Nanobody mutations against a SiaC family protein

The target is a SiaC family regulatory phosphoprotein domain-containing protein from Lishizhenia sp.

Target sequence, possibly a single domain of the protein: MEPISIEGSPKTPTVKFDASEGIIEIKGRSIPENSIEFYKPLVDWLDEYQKDPLPLTKVNIQLEYFNTLLIKSVVILPL

Starting nanobody, numbered sequentially rather than by an antibody scheme: QVQLQESGGGLVQAGSSLRLACAATGSSFSLADMGWYRQAPGKQRGMVAIIASDGGTDYADSVKGRFTISRDNAKNTVYLQMNSLKPEDTATYYCHAILIDIEGLNLVIELYWGQGTQVTVSS

Predicted starting complex, target first:
């Protein structure tokens, strides 16, 4: 799977998704003007990853607010 | 850190019983939510049974009344007792552990999977 790396901004978080290392990180502030457009590729990535996850996956979330769409993505990932 | 090792799989006839064990290493076992999942060829992994750190359990409808999950925190082991096995129970069975740590605004989730153990039920 291709990794996702997004540099954070005042309105969007820093994102690092790496299947080869089992790392899922979202940090910063999440108030994008279009939440669906920002999170859609992240949700699609997670849905694909969960089909064959590594033995250990670390999820690191540090947000000033929890975005409801993001929380659904974390809950849907097999916990 | 937790490492998971499944055991107890094999080839058995329909109607037989098997007991799977998942040995966990790590000091956090008593805090982990644990579960058994299974995957047949060409299918996605599906929940079979889960047991929370407080002992609460839940089961897939297809196994209720036949399978029992339990945990022994002194031995760092979770078990799946599988009775009245059917050919449709044939799958690779995976142990799963979830550790969640919340500190202020920082949420860390560690998701662990074992390597799996094969259960094959012949008719």
């Amino acid at each position: 799977m291709e990794p996702i790396s997004i540099e954070g901004s005042p309105k969007t978080p820093t994102v690092k998704f790496d299947a080869s290392e089992g790392i899922i990180e979202i940090k910063g502030r999440s108030i994008p003007e279009n939440s669906i457009e920002f999170y859609k590729p992240l949700v699609d990535w997670l849905d694909e990853y969960q089909k064959d996850p590594l033995p250990l996956t670390k999820v690191n979330i540090q947000l000033e607010y929890f975005n409801t769409l993001l929380i659904k993505s974390v809950v849907i990932l097999p916990l | 850190q937790v490492q998971l090792q499944e055991s107890g799989g094999g080839l058995v006839q329909a109607g037989s019983s098997l007991r799977l064990a998942c040995a966990a290493t790590g000091s956090s076992f008593s805090l982990a939510d644990m579960g058994w999942y299974r995957q047949a060829p060409g299918k996605q992994r599906g929940m079979v049974a889960i047991i929370a750190s407080d002992g609460g359990t839940d089961y897939a409808d297809s196994v209720k009344g036949r399978f029992t999950i339990s945990r022994d925190n002194a031995k760092n082991t979770v078990y799946l007792q599988m009775n009245s096995l059917k050919p449709e129970d044939t799958a690779t069975y995976y142990c799963h552990a979830i550790l969640i740590d919340i500190e202020g605004l920082n949420l860390v989730i560690e998701l662990y999977w074992g390597q799996g153990t094969q259960v094959t039920v012949s008719s």

Nothing here was measured; every structure and every effect on binding is a computed prediction.

1. Does the V108N variant bind the target better or worse than the starting design? Better, by prediction. Val108, in the binder's CDR3 loop, only grazes the target's Val59 and Asn60, whereas Asn108 hydrogen-bonds to Asn60, and the binder's Asn106 now does too. An amide probably suits this polar spot on the target's strand. The gain comes even though the binder's Glu110 loses its salt bridge to Lys58 and its His96 leaves Leu79. This variant becomes the parent, the design on which further mutations are made and against which they are judged.

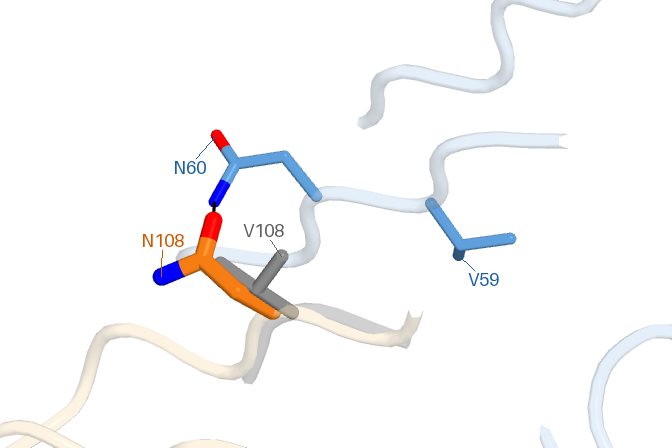
V108N beside the target's Val59 and Asn60, with the old side chain gray, the new one orange and target residues blue. These views use one predicted model apiece and draw its polar contacts as dashes; only those that persist from model to model count as bonds in the text.

2. Relative to the parent, is H96E/N106G/L107G a tighter or a looser binder? It is predicted to be far looser. In the parent's CDR3, His96 hydrogen-bonds to the backbone of the target's Pro78, Asn106 bonds to Asn60, and Leu107 rests on Ile61 while pairing with its backbone. The variant has no reliable placement on the target. Adjacent glycines remove side chains and may leave the loop too flexible, but their effect cannot be separated from that of Glu96.

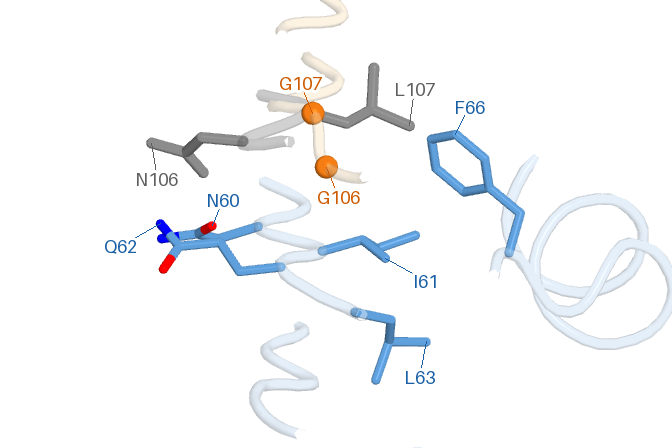
N106G and L107G with the target's Asn60, Ile61, Gln62, Leu63 and Phe66.

3. For binding, is I109L/E110D/L111R an upgrade or a downgrade? A large predicted downgrade. The parent's Ile109 and Leu111 form backbone hydrogen bonds with the target's Val59 and Thr57, like one more strand of a sheet. Their side chains lie against Val59, Thr57 and Pro78, and Glu110 touches Leu56. No dependable complex emerges for the variant. A charged arginine in these largely nonpolar surroundings is a plausible cause, though the other mutations may contribute.

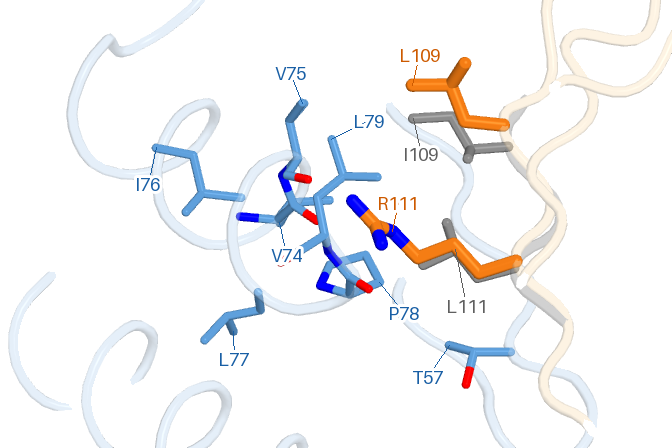
L111R and I109L overlaid on the parent's pose, near the target's Thr57 and Val74 through Leu79.

4. Is binding preserved in the L111E variant? No, predicted binding is sharply reduced. The binder's Leu111 sits against the target's Thr57 and Pro78, and with glutamate there the binder finds no convincing position. This single mutation shows how sensitive the site is. The likely reason is the cost of taking a charge out of water without a partner, which would apply equally to the arginine of trial 3.

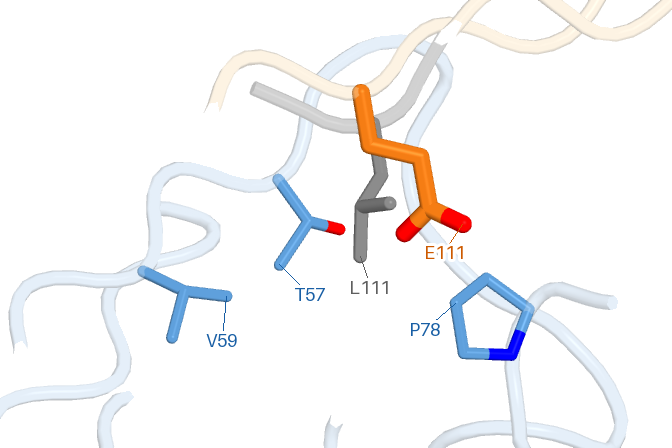
L111E overlaid on the parent's pose, with the target's Thr57, Val59 and Pro78.

5. What consequence does I98V have for binding? Essentially none is predicted. Ile98, in the binder's CDR3, touches the target's Leu79, and the shorter valine makes no lasting contact. That contact seems to contribute little. The parent stays as it is, with V108N alone.

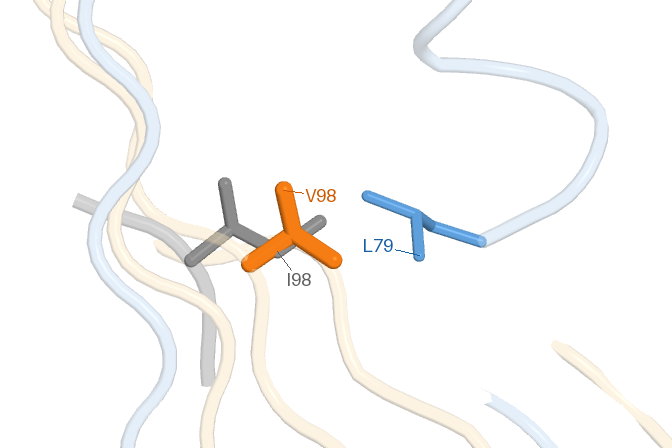
I98V and the target's Leu79.

6. Does L111F bind better or worse than the parent? Better; modelled binding improves. The binder's Phe111 keeps the backbone bond and side-chain contact with the target's Thr57, and exchanges Pro78 for Val59, Val74 and Leu79. The larger ring appears to fill a hydrophobic space between strand and helix that leucine underfills. The binder's framework joins in, with Tyr37 meeting Pro78 and Trp113 both touching Leu79 and bonding to its backbone. Meanwhile, the side chain of Ile109 leaves Val59, and Glu110 leaves Leu56. L111F is carried forward.

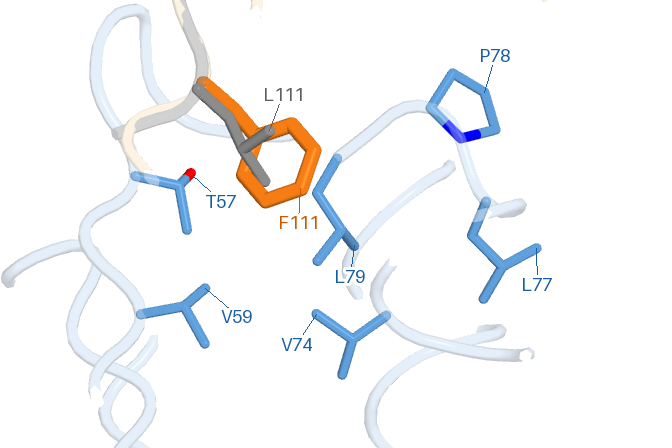
L111F among the target's Thr57, Val59, Val74, Leu77, Pro78 and Leu79.

7. Is L107R a tighter or a looser binder than the parent? Looser, in the prediction. The binder's Arg107 still pairs with the backbone of the target's Ile61, but lies against Phe66, losing leucine's side-chain contact with Ile61 and the backbone bond to Asn60. Further along the binder, Phe111 slips off Val74 and Trp113 off Pro78. A long, charged side chain probably fits this greasy patch less well than leucine.

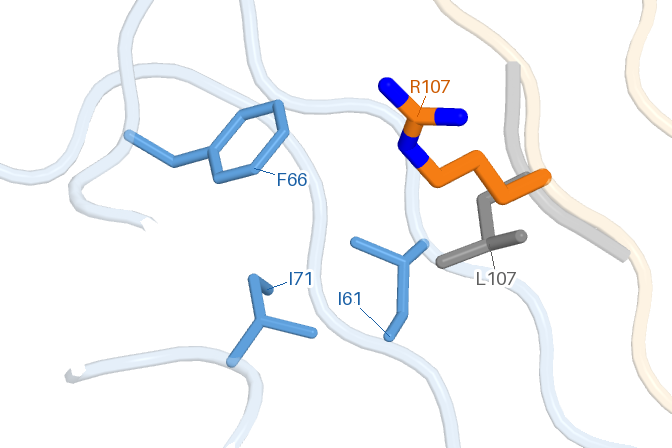
L107R with the target's Ile61, Phe66 and Ile71.

8. Is S28I an upgrade or a downgrade? Neither; it is a sideways move in predicted binding. Position 28 lies in the binder's CDR1, where neither serine nor isoleucine makes a persistent contact with the target. The added hydrophobic surface apparently has nothing to meet, and the mutation is not kept.

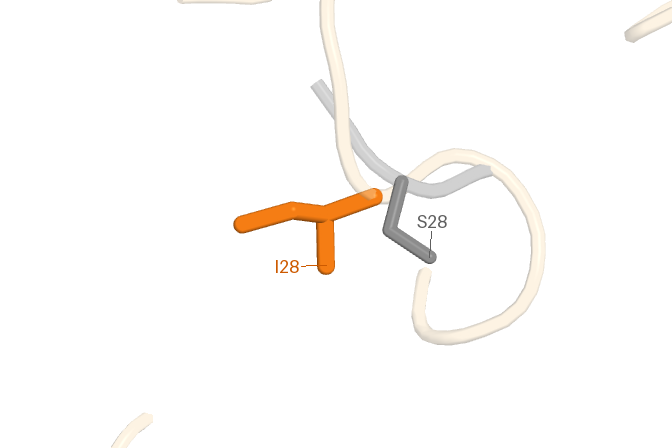
S28I, with no target residue near enough to be drawn.

9. Is binding preserved in H96Y/N106G/F111M? No, it is computed to fall. The binder's residue 96 moves from the target's Pro78 to Ile76, and Gly106 lacks the hydrogen bond to Asn60, only brushing Ile61 and Gln62. Met111 holds on to Thr57 but misses Val59, Val74 and Leu79, and the binder's Trp113 also lets go of Leu79. Ile109 does regain Val59. Losing the ring and losing the amide could each matter, and this trial cannot divide the effect among the mutations.

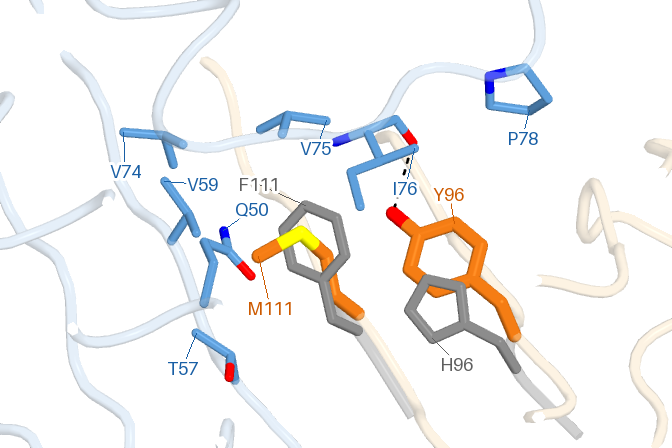
F111M and H96Y with target residues including Thr57, Val59, Val74, Ile76 and Pro78.

10. What does A32L/L105N/I109W do to binding? Predicted binding becomes stronger. In the parent, the binder's Ile109 holds the target's Val59 only through its backbone. Trp109 keeps that bond and spreads its ring over Val59, Ile61 and Val74. Residue 105 shifts from Glu64 to Phe66, while residue 32, in CDR1, stays out of steady contact. The binder's Asn106, Leu107 and Glu110 pick up Gln62, Phe66 and Lys58 respectively, although Phe111's side chain leaves Thr57. Tryptophan's wider hydrophobic coverage is an attractive explanation, but it is not tested alone. All three mutations enter the parent.

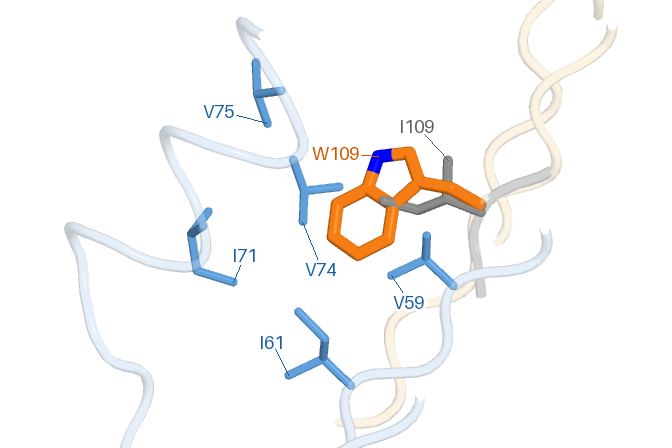
I109W among the target's Val59, Ile61, Ile71, Val74 and Val75.

11. Does W109M/E110Q/Y112V bind better or worse than the parent? Worse; expected binding drops. The binder's Met109 reaches the target's Val59 and Val74 but not Ile61. Gln110 touches Leu56 instead of Lys58, and Val112 scarcely reaches Leu56, which tyrosine lay against. The binder's Leu107 also loses Phe66. Asn105 gains a backbone bond with Leu63, but this seems insufficient to offset the combined losses, which include both aromatic rings.

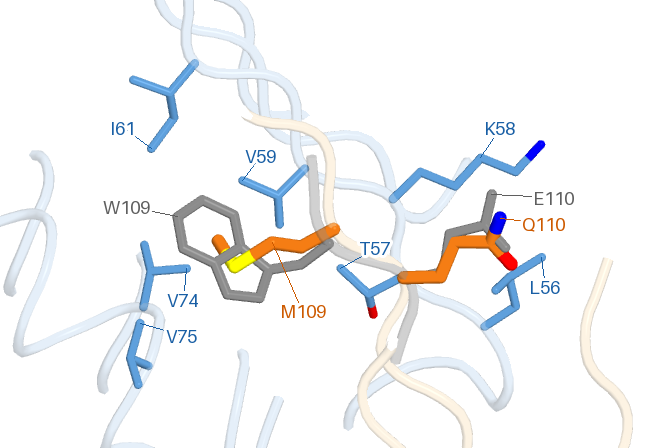
W109M and E110Q with target residues including Leu56, Lys58, Val59, Ile61 and Val74.

12. Relative to the parent, is W109Y/F111L/Y112L tighter or looser? Much looser, as modelled. The binder's Tyr109 retains the target's Val59 but trades Ile61 and Val74 for Ile76. Leu111 also misses Val74, while Leu112 still touches Leu56. Elsewhere on the binder, Tyr37 leaves Pro78, and Asn105 and Leu107 leave Phe66. Backbone pairing at 109 and 111 survives, so poorer side-chain fit is the likely trouble. Trial 6 suggests that the return to leucine at 111 accounts for part of it.

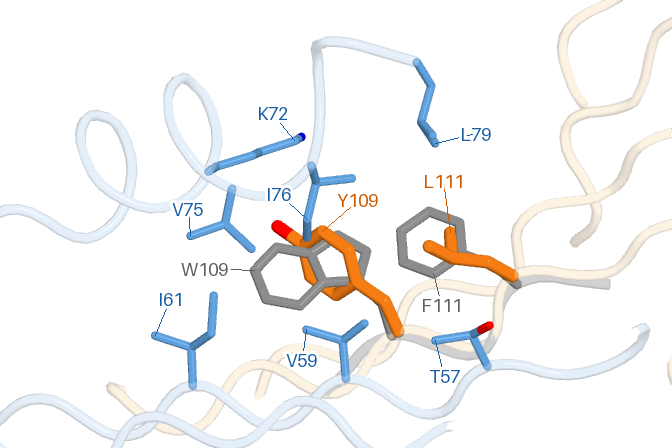
W109Y and F111L with target residues including Thr57, Val59, Ile61, Ile76 and Leu79.

13. For binding, is N105T an upgrade or a downgrade? Neither, according to the prediction. The binder's Asn105 rests on the target's Phe66, whereas threonine only skims that residue and Ile61 through Leu63. Phe111 regains its side-chain contact with Thr57. Position 105 appears to tolerate either small polar residue, and the parent keeps asparagine.

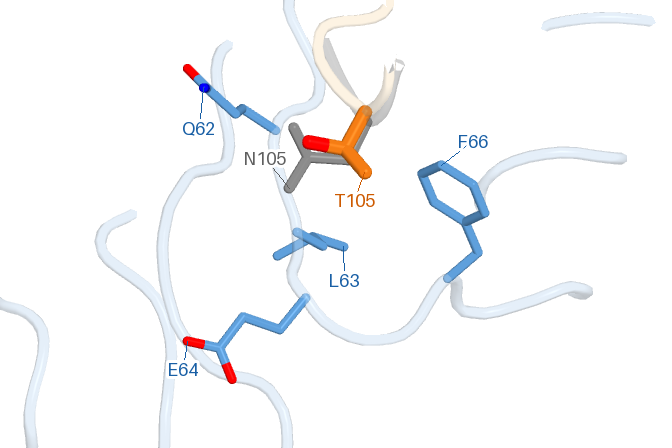
N105T near the target's Gln62, Leu63, Glu64 and Phe66.

14. Does binding hold up in the L107N variant? No, predicted binding is reduced. The binder's Asn107 keeps the backbone bonds to the target's Asn60 and Ile61, still touches Ile61, and even adds a hydrogen bond to its backbone. However, it loses Phe66, as does the binder's Asn105. Taken with the arginine of trial 7, this suggests that the site prefers a nonpolar side chain, and that an extra hydrogen bond does not make up for losing one.

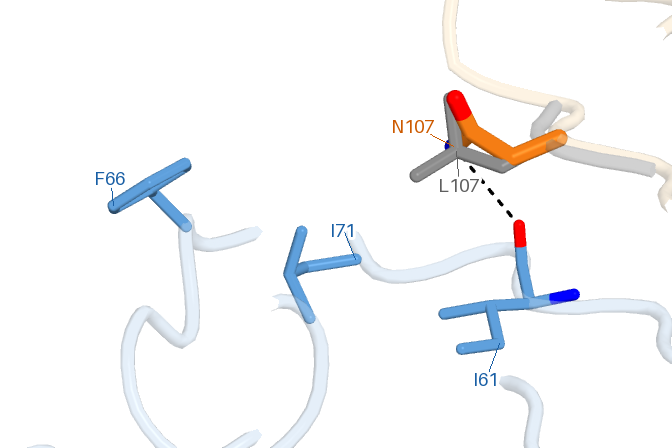
L107N with the target's Ile61, Phe66 and Ile71.

15. What consequence does Y112R have? Binding becomes weaker in the prediction. Both tyrosine and arginine at the binder's position 112 touch the target's Leu56, so the local contacts do not explain the drop. Farther off, the binder's Leu107 loses side-chain contact with Ile61 and Asn105 leaves Phe66, while His96 gains Pro78. A flat ring may cover Leu56 and steady the strand better than a flexible, charged chain.

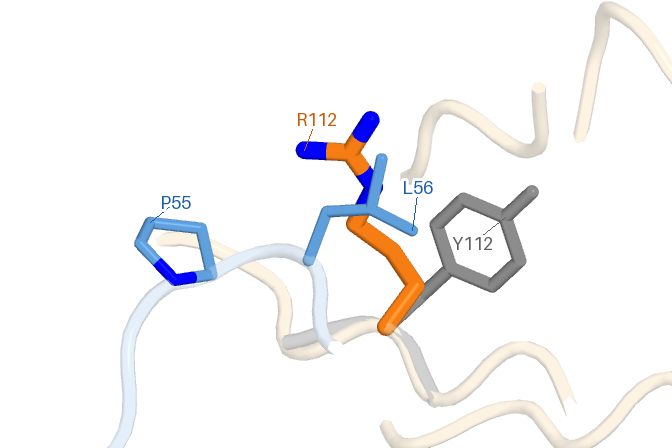
Y112R beside the target's Pro55 and Leu56.

16. Does F111V bind better or worse than the parent? Far worse; modelled binding drops steeply. The binder's Val111 retains the backbone bond to the target's Thr57 but reaches none of Val59, Val74 or Leu79. The binder's Asn105 and Leu107 lose Phe66, and Glu110 shifts from Lys58 to Leu56. Valine is nonpolar but evidently too short, which fits the advantage of phenylalanine over leucine.

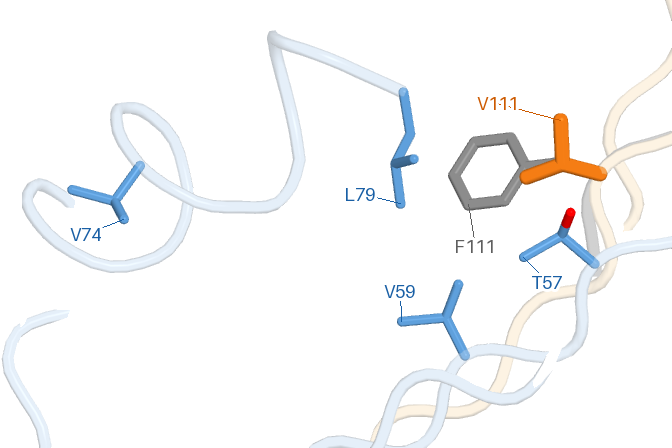
F111V with the target's Thr57, Val59, Val74 and Leu79.

The best design overall comes from trial 10. It carries A32L/L105N/V108N/I109W/L111F and is predicted to bind far better than the start, with a confidently modelled interface.

Final sequence: QVQLQESGGGLVQAGSSLRLACAATGSSFSLLDMGWYRQAPGKQRGMVAIIASDGGTDYADSVKGRFTISRDNAKNTVYLQMNSLKPEDTATYYCHAILIDIEGNNLNWEFYWGQGTQVTVSS

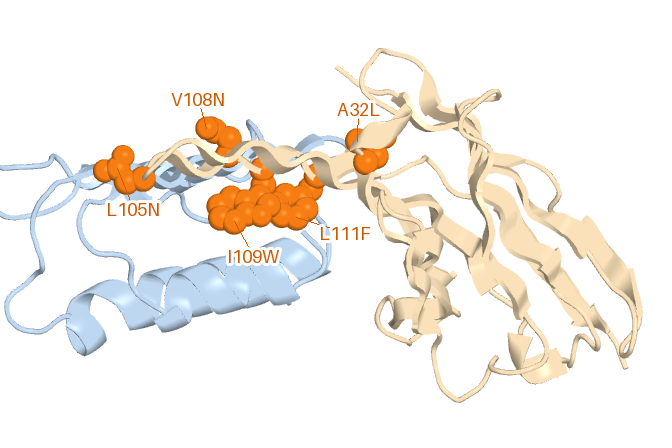
The final complex, with the target pale blue, the binder pale orange and the side chains that differ from the start as orange spheres.

For this target, the predictions favor a CDR3 that runs alongside the target's strand, with binder residues 107, 109, 111 and 113 pairing through their backbones with Ile61, Val59, Thr57 and Pro55. Side chains then decide the fit. The clearest preference is for phenylalanine at 111, large and nonpolar enough to reach the target's Val59, Val74 and Leu79. Tryptophan at 109 covers Val59, Ile61 and Val74, though its support comes only from combined mutations. Leucine is favored at 107, against Ile61 and Phe66, and tyrosine at 112, against Leu56. The target's polar Asn60 is well served by asparagine at 108 and probably at 106, while the binder's framework residues Tyr37 and Trp113 cover the area around Pro78 and Leu79.

The substitutions tried at binder positions 28, 98 and 105 make little predicted difference. The predictions argue against a charged or small side chain at 111, a polar or charged one at 107 and arginine at 112, and, less certainly, against glycines at 106 and 107.